# Designing a minibinder for a bacterial DUF985 protein

How does a small helical protein cover a surface where oily side chains lie among charged ones? Burying hydrophobic groups is generally favourable, but polar groups that lose their surrounding water need new partners. This site on a bacterial DUF985 domain-containing protein poses that problem, mixing phenylalanines and an isoleucine with acidic residues and arginines.

Target sequence: MKPNNLIEHTEGGRFQEVFRSVERITRADGVGRSALTHIYFSLNKGEVSRFHKVQADEVWNLYQGTGLYLYIWDGSESVVEKIELSAASGAFCYVVPAGYWQAAQPMGKKVLVGCSVGPGFEFEDFELIDPASAIAEGLQAKDPSMTKFIV

Starting binder, 91 residues: DDLSEEEKEELREMVKEIMEELEEEEPELYEKYFDMGESGFNNLGLFIQFKADKRFRKKFKGKLSEKQKKQMKEIVKELYLEYVREYRRRR

Predicted complex (target, then binder):
């Protein structure tokens, strides 16, 4: 499948669903989901994916471009972890655990990634960071460089 | 708690507006997804849900609960399929 039908994502960037498994699973909390979903996700130069979290594990896979920085945070007193995905570093994928805050930016140029979510993604699993929240204010106070991933 | 009948009706109008704006602003993309029929819902449905959520928060000054997001998803799906059927009849 080619990434010819990319559409705006609320976190920033653009996405296109590649796959949604017909296999159904039941999460530990009793909620039914597809076993797996996969998307193309793209960020143009100067764009960011804002901090968001998903109630499922998410795999980021670098497909094209110089690379991107992925920012991972459990929402606690810990610091935000910065992960480089690039051919230069030799790291092509990273797994964001369910419930972790995640954000991203391209290293400079447009980037194309694949994002797999298991159990499969539904809108109700998604939370975008609220700029007015205590968690957003606390993060910015600790690390002002994170502001661009909030506003 | 469940969406009120007023909130549901407002969401239906928001969804209709979003789909009509998409047709105007991104006509080639609109055609590609609606030509897919029901299978296009997996992608356009998420786009519509995100946009409707934002408009709902602005109008009603509040976030949708998980239960209300599920109700919104069913509204979006119903209207999406209705629009797909009408689009395909016009062709």
């Amino acid at each position: 499948m080619k990434p010819n039908n990319l559409i705006e994502h609320t976190e920033g960037g653009r996405f296109q669903e590649v796959f949604r498994s017909v296999e159904r699973i039941t999460r530990a909390d009793g909620v039914g989901r597809s076993a797996l979903t996969h998307i193309y996700f793209s960020l143009n130069k100067g764009e960011v994916s804002r901090f968001h979290k998903v109630q499922a594990d998410e795999v980021w896979n670098l497909y094209q471009g110089t690379g991107l920085y992925l920012y991972i945070w459990d929402g606690s007193e810990s610091v935000v972890e910065k992960i480089e995905l690039s051919a230069a570093s030799g790291a092509f994928c990273y797994v964001v655990p369910a419930g972790y805050w995640q954000a991203a930016q391209p290293m400079g140029k447009k980037v194309l990634v694949g994002c797999s979510v298991g159990p499969g993604f539904e809108f109700e699993d998604f939370e975008l960071i609220d700029p007015a929240s205590a968690i957003a204010e606390g993060l910015q106070a600790k690390d002002p460089s994170m502001t661009k991933f909030i506003v | 708690d469940d969406l009120s009948e007023e909130e549901k009706e407002e969401l239906r109008e928001m969804v209709k507006e979003i789909m009509e704006e998409l047709e105007e602003e991104e006509p080639e993309l609109y055609e590609k997804y609606f030509d897919m029929g029901e299978s296009g819902f997996n992608n356009l449905g998420l786009f519509i849900q995100f946009k409707a959520d934002k408009r709902f928060r602005k109008k009603f000054k509040g976030k949708l609960s998980e239960k209300q997001k599920k109700q919104m998803k069913e509204i979006v799906k119903e209207l999406y399929l209705e629009y797909v059927r009408e689009y395909r009849r016009r062709r």

All structures and binding changes described here are computational predictions, not laboratory observations. Each variant makes one replacement in the binder and is compared with the best design so far.

## Helix 3 and the middle of the site

Problem: Characterise the binding outcome of Q49M.

Solution: Predicted binding improves, and Q49M is carried forward. In binder helix 3, both the old glutamine and the new methionine rest against target F123. Methionine is similarly flexible but has no polar amide, so it probably makes a better neighbour for the hydrophobic ring.

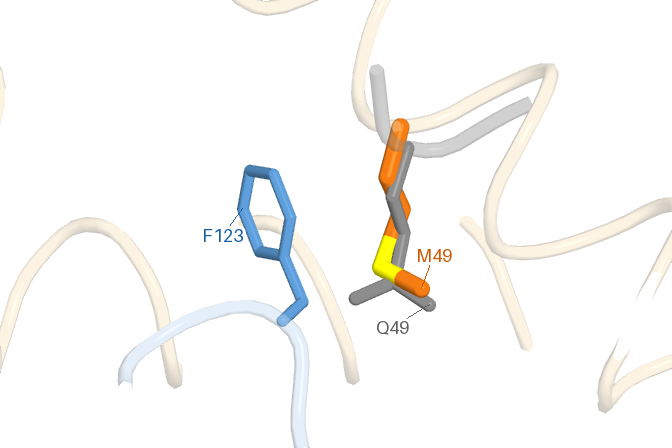
Q49M beside target F123, with the old side chain in gray, the new one in orange and the target in blue. In every panel, a dashed line is a polar contact in that particular model; a bond that most other predictions lack is treated as absent in the text.

Problem: Is binding lost with F50H?

Solution: Yes, predicted binding declines sharply, so F50 stays. This helix 3 phenylalanine nestles among target H9, T10, F123 and F126, whereas the histidine variant cannot be placed reliably on the target. A polar ring likely suits this partly hydrophobic cluster poorly.

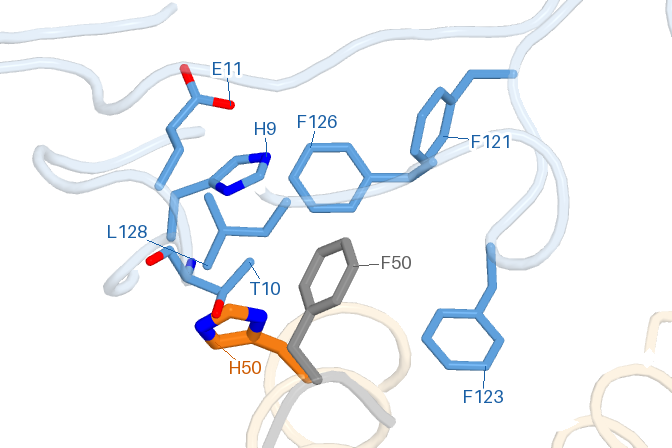
F50H laid onto the earlier design's pose, near target H9, T10, F123 and F126.

Problem: True or false: the N43I variant would outperform the best design so far in binding the target.

Solution: False, it is predicted to underperform, and N43 is kept. From helix 3, the asparagine touches target Q16 and E17 and hydrogen-bonds to the E17 backbone. Isoleucine meets target F15 and E17, but its side chain cannot form that bond. The new hydrophobic contact apparently fails to repay the loss.

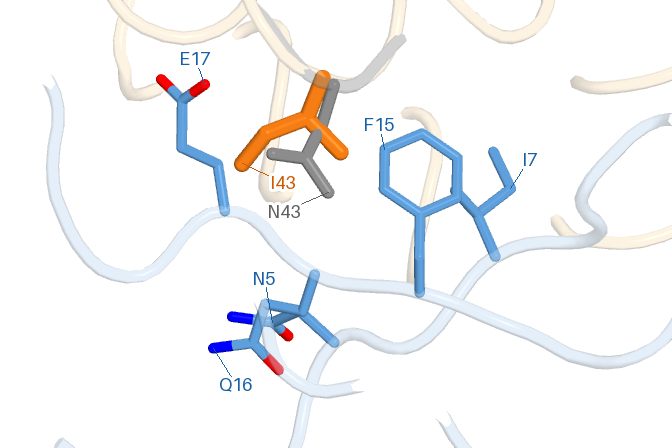
N43I with target F15, Q16 and E17 among the surrounding residues.

Problem: Tell me whether the N42H variant gains or loses affinity for the target.

Solution: It loses a great deal of predicted affinity, so N42 remains. This helix 3 asparagine lies against target E17 and R20 and hydrogen-bonds to both. With histidine, the binder adopts a different pose in which position 42 meets target E122. The bulkier ring probably cannot reproduce the amide's bonding geometry.

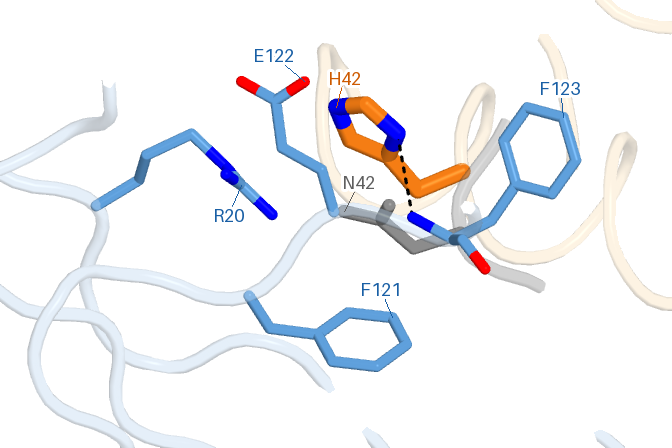
N42H near target R20, F121, E122 and F123, with the old binder laid onto the new pose.

## Helices 3 and 4 around target F123

Problem: Is the M49W variant a poorer binder of the target than the best design so far?

Solution: Yes, it is predicted to be much poorer, and M49 is retained. Methionine leans on target F123, but with tryptophan no dependable bound arrangement emerges. Given the earlier gain over glutamine, this helix 3 position seems to suit a slim, flexible hydrophobic chain better than a large rigid ring.

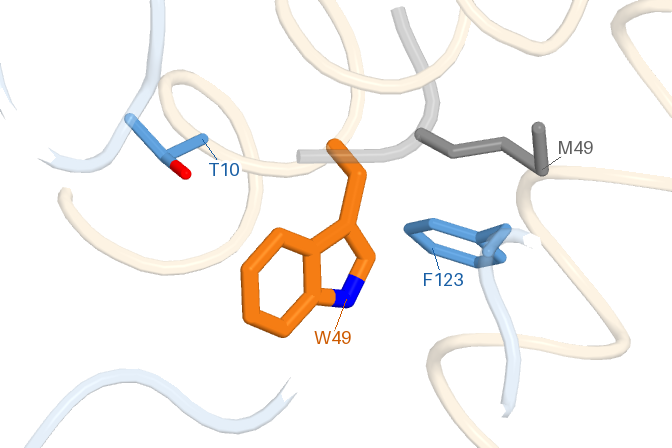
M49W alongside target T10 and F123.

Problem: Would you expect M72A to destabilise the binder–target complex?

Solution: Yes, the complex is likely to be strongly destabilised, so M72 stays. Methionine reaches from helix 4 to target F123, while alanine makes no consistent contact and the binder shifts. Binder L29 and Y33 stop resting against target N5, and binder K63 loses its salt bridge to target E127.

In the shifted pose, binder K73 gains contact with target F123 and a hydrogen bond to the target F126 backbone, but binder E66 approaches the like charge of target E127. The long methionine plausibly helps seat the whole binder.

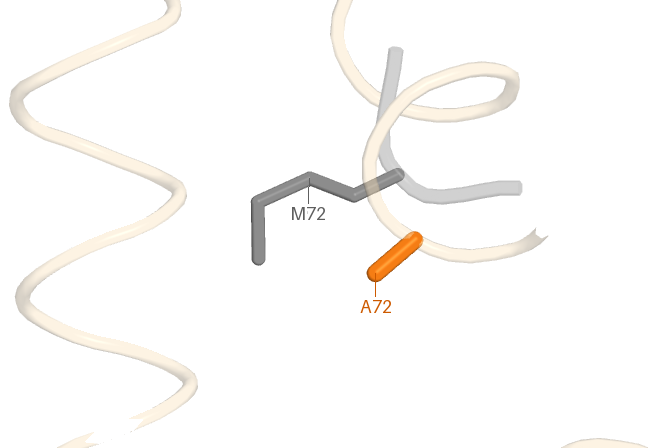
M72A with the old binder laid onto the new pose and no target residue near enough to draw.

## The edge around target N5 and I7

Problem: Characterise the binding outcome of L22Y.

Solution: Binding is predicted to improve, and L22Y joins Q49M. Leucine and tyrosine both touch target I7 from helix 1. Elsewhere, binder L29 loses contact with target I7, and binder N43 no longer presses against target E17. The broader ring may fill this edge better, but the contacts do not clearly explain the gain.

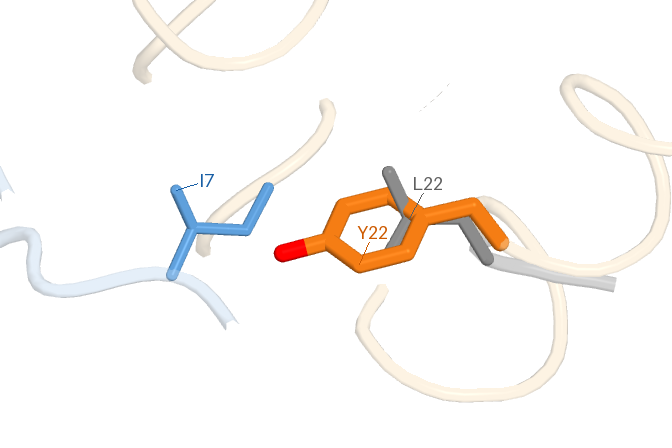
L22Y next to target I7.

Problem: Is binding lost with K32F?

Solution: No, the prediction is a gain, and K32F is carried forward too. The helix 2 lysine only grazes target N4 and N5, whereas phenylalanine settles against N5. A flat, uncharged ring may cover that target loop better than a mobile lysine does. The gain comes even though binder Y22 draws away from target I7.

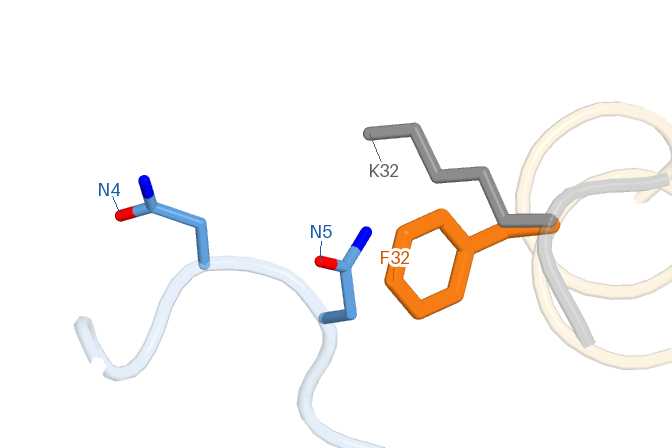
K32F beside target N4 and N5.

Problem: True or false: the L44W variant would bind the target better than the best design so far.

Solution: False, it is expected to fall far short, so L44 is kept. Leucine in helix 3 sits against target I7, a natural pairing of aliphatic side chains. The tryptophan variant has no trustworthy placement. Crowding is a plausible cause, though there are no reliable new contacts to confirm it.

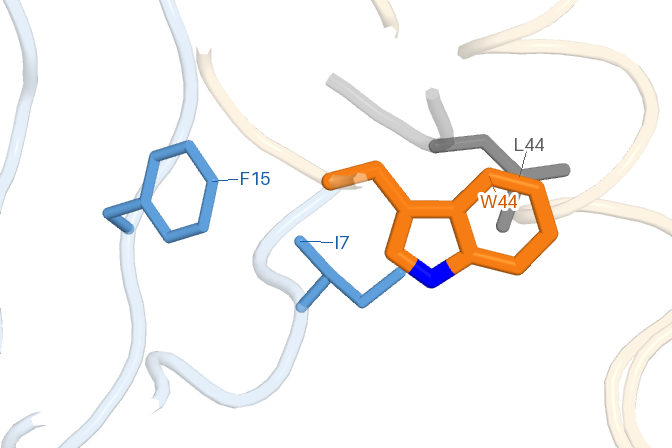
L44W with target I7 and F15.

## The acidic rim

Problem: Tell me whether the D53Y variant gains or loses affinity for the target.

Solution: Its computed affinity drops steeply, and D53 remains. Both aspartate and tyrosine contact target F123 from helix 3, so the contacts leave the loss unexplained. The ring may be too bulky here, or the aspartate's charge may support the binder's own structure.

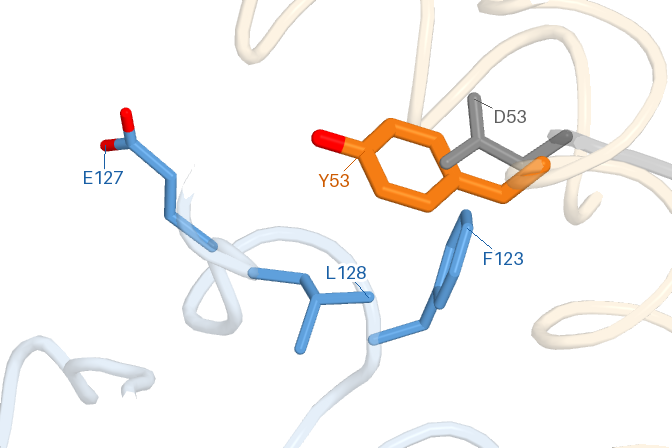
D53Y near target F123, E127 and L128.

Problem: Is the K63W variant a poorer binder than the best design so far?

Solution: No, it is modelled as roughly equivalent, and K63 stays. This lysine, in a binder loop, forms a salt bridge with target E127. Tryptophan instead lies against target L128 and D130 and hydrogen-bonds to D130. The new interactions appear to be worth about as much as the lost charge pair.

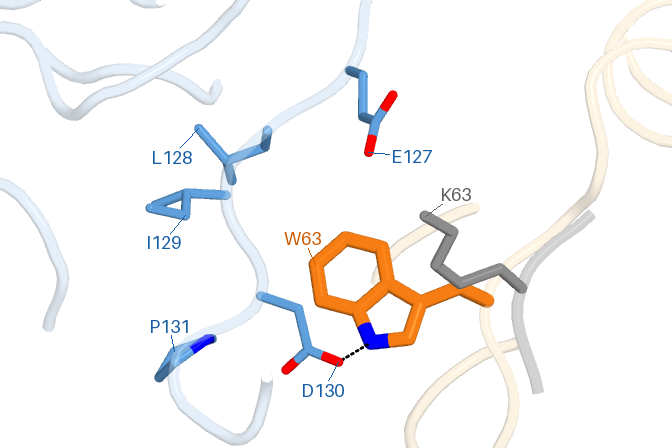
K63W along the target stretch from E127 to P131.

Problem: Would you expect E66N to destabilise the complex?

Solution: No, predicted stability stays about the same, and E66 is retained. The helix 4 glutamate forms a salt bridge with target R27, hydrogen-bonds to target Q55 and touches target E124, but it also sits near the negative target D125. Asparagine merely brushes E124. Losing attraction and repulsion together may leave little net change.

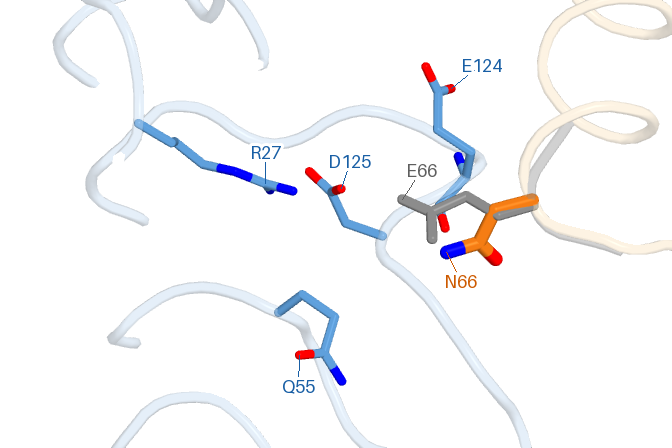
E66N among target R27, Q55, E124 and D125.

## Side chains facing target I7 to T10

Problem: Characterise the binding outcome of Y22F.

Solution: Predicted binding is essentially unchanged, so Y22 stays. In the best design so far, this helix 1 tyrosine scarcely reaches target I7. Phenylalanine makes fuller contact with I7, while binder Y33 loses its own contact there. These changes may offset each other, and the tyrosine hydroxyl seems dispensable.

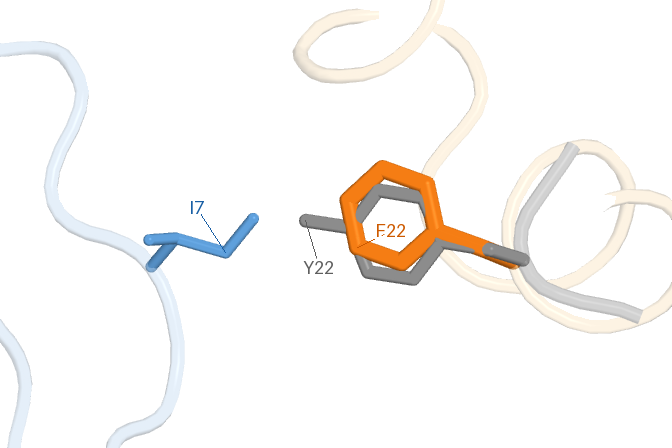
Y22F beside target I7.

Problem: Is binding lost with F50L?

Solution: No, binding is predicted to be preserved, though without a gain F50 is kept. Leucine reaches the same target residues from helix 3: H9, T10, F123 and F126. Set beside the large loss with histidine, this suggests that position 50 depends on hydrophobic character more than on an aromatic ring.

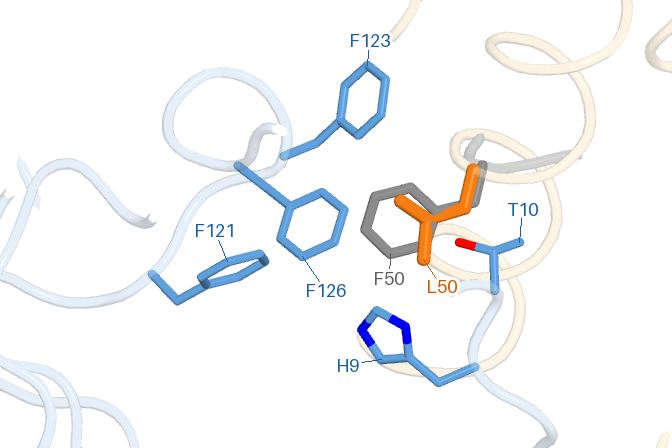
F50L amid target H9, T10, F121, F123 and F126.

## The charge pairs at target E127 and R27

Problem: True or false: the K63F variant would outperform the best design so far in binding the target.

Solution: False, the two are predicted to roughly tie, and K63 remains. Phenylalanine gives up the binder loop's salt bridge to target E127 and touches target D130. As with tryptophan, a different contact seems able to stand in for the charge pair.

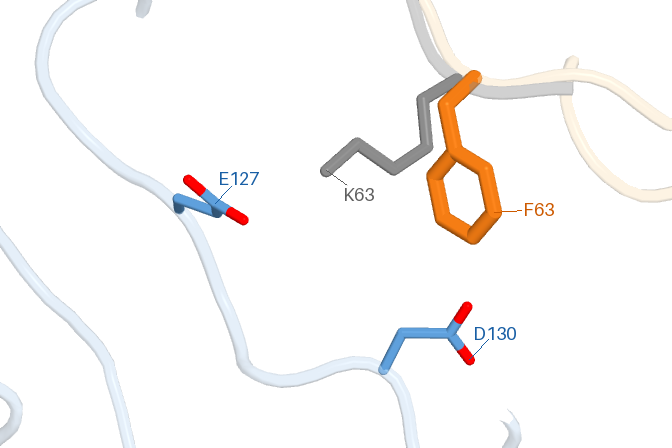
K63F with target E127 and D130.

Problem: Tell me whether the E66K variant gains or loses affinity for the target.

Solution: Neither; computed affinity is about the same, and E66 stays. Lysine keeps helix 4's hydrogen bond to target Q55 and its contact with target E124. The salt bridge with target R27 becomes a meeting of like charges, while the repulsion from target D125 disappears. With both signs nearby, neither charge appears to have an advantage.

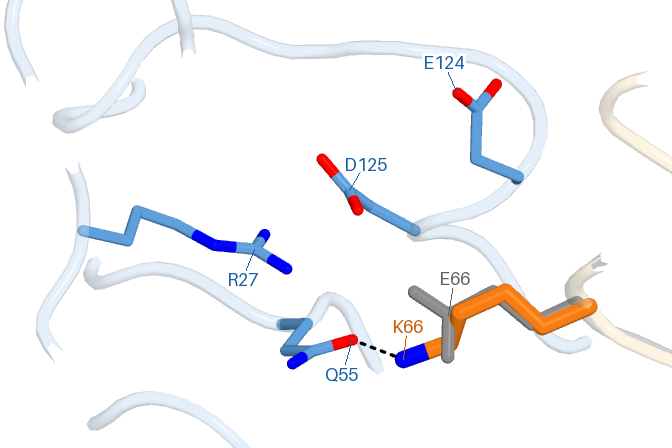
E66K surrounded by target R27, Q55, E124 and D125.

## The whole interface

The best design overall carries L22Y+K32F+Q49M. It is predicted to bind far better than the starting design, and its interface is modelled with confidence.

Final sequence: DDLSEEEKEELREMVKEIMEEYEEEEPELYEFYFDMGESGFNNLGLFIMFKADKRFRKKFKGKLSEKQKKQMKEIVKELYLEYVREYRRRR

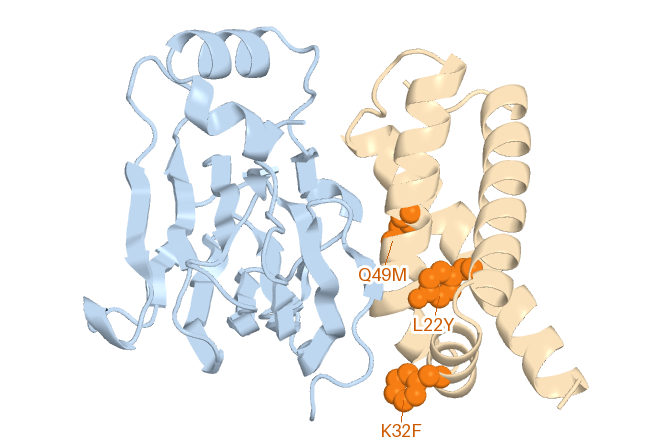
The final complex, with the target in pale blue, the binder in pale orange and the side chains of L22Y+K32F+Q49M as orange spheres.

The predictions favour a binder that surrounds target F123 and its neighbouring phenylalanines with well-fitted hydrophobic side chains. That means methionine at binder positions 49 and 72, and phenylalanine or leucine at 50. Binder D53 borders the same target ring and fares much better than tyrosine. Facing target E17 and R20, the preference is polar, with binder N42 and N43 supplying hydrogen bonds.

Along target N5 and I7, the predictions favour tyrosine or phenylalanine at binder position 22, phenylalanine at 32 and leucine at 44. Binder positions 63 and 66 tolerate the replacements tried, even at the cost of their salt bridges. Binder L46, F47, K69 and K73 also line the modelled interface, but their preferences are untested.

The choices to avoid, according to the predictions, are tryptophan at binder position 44 or 49, tyrosine at 53, a polar histidine at 50, shortening 72 to alanine, and giving up the hydrogen bonds at 42 and 43.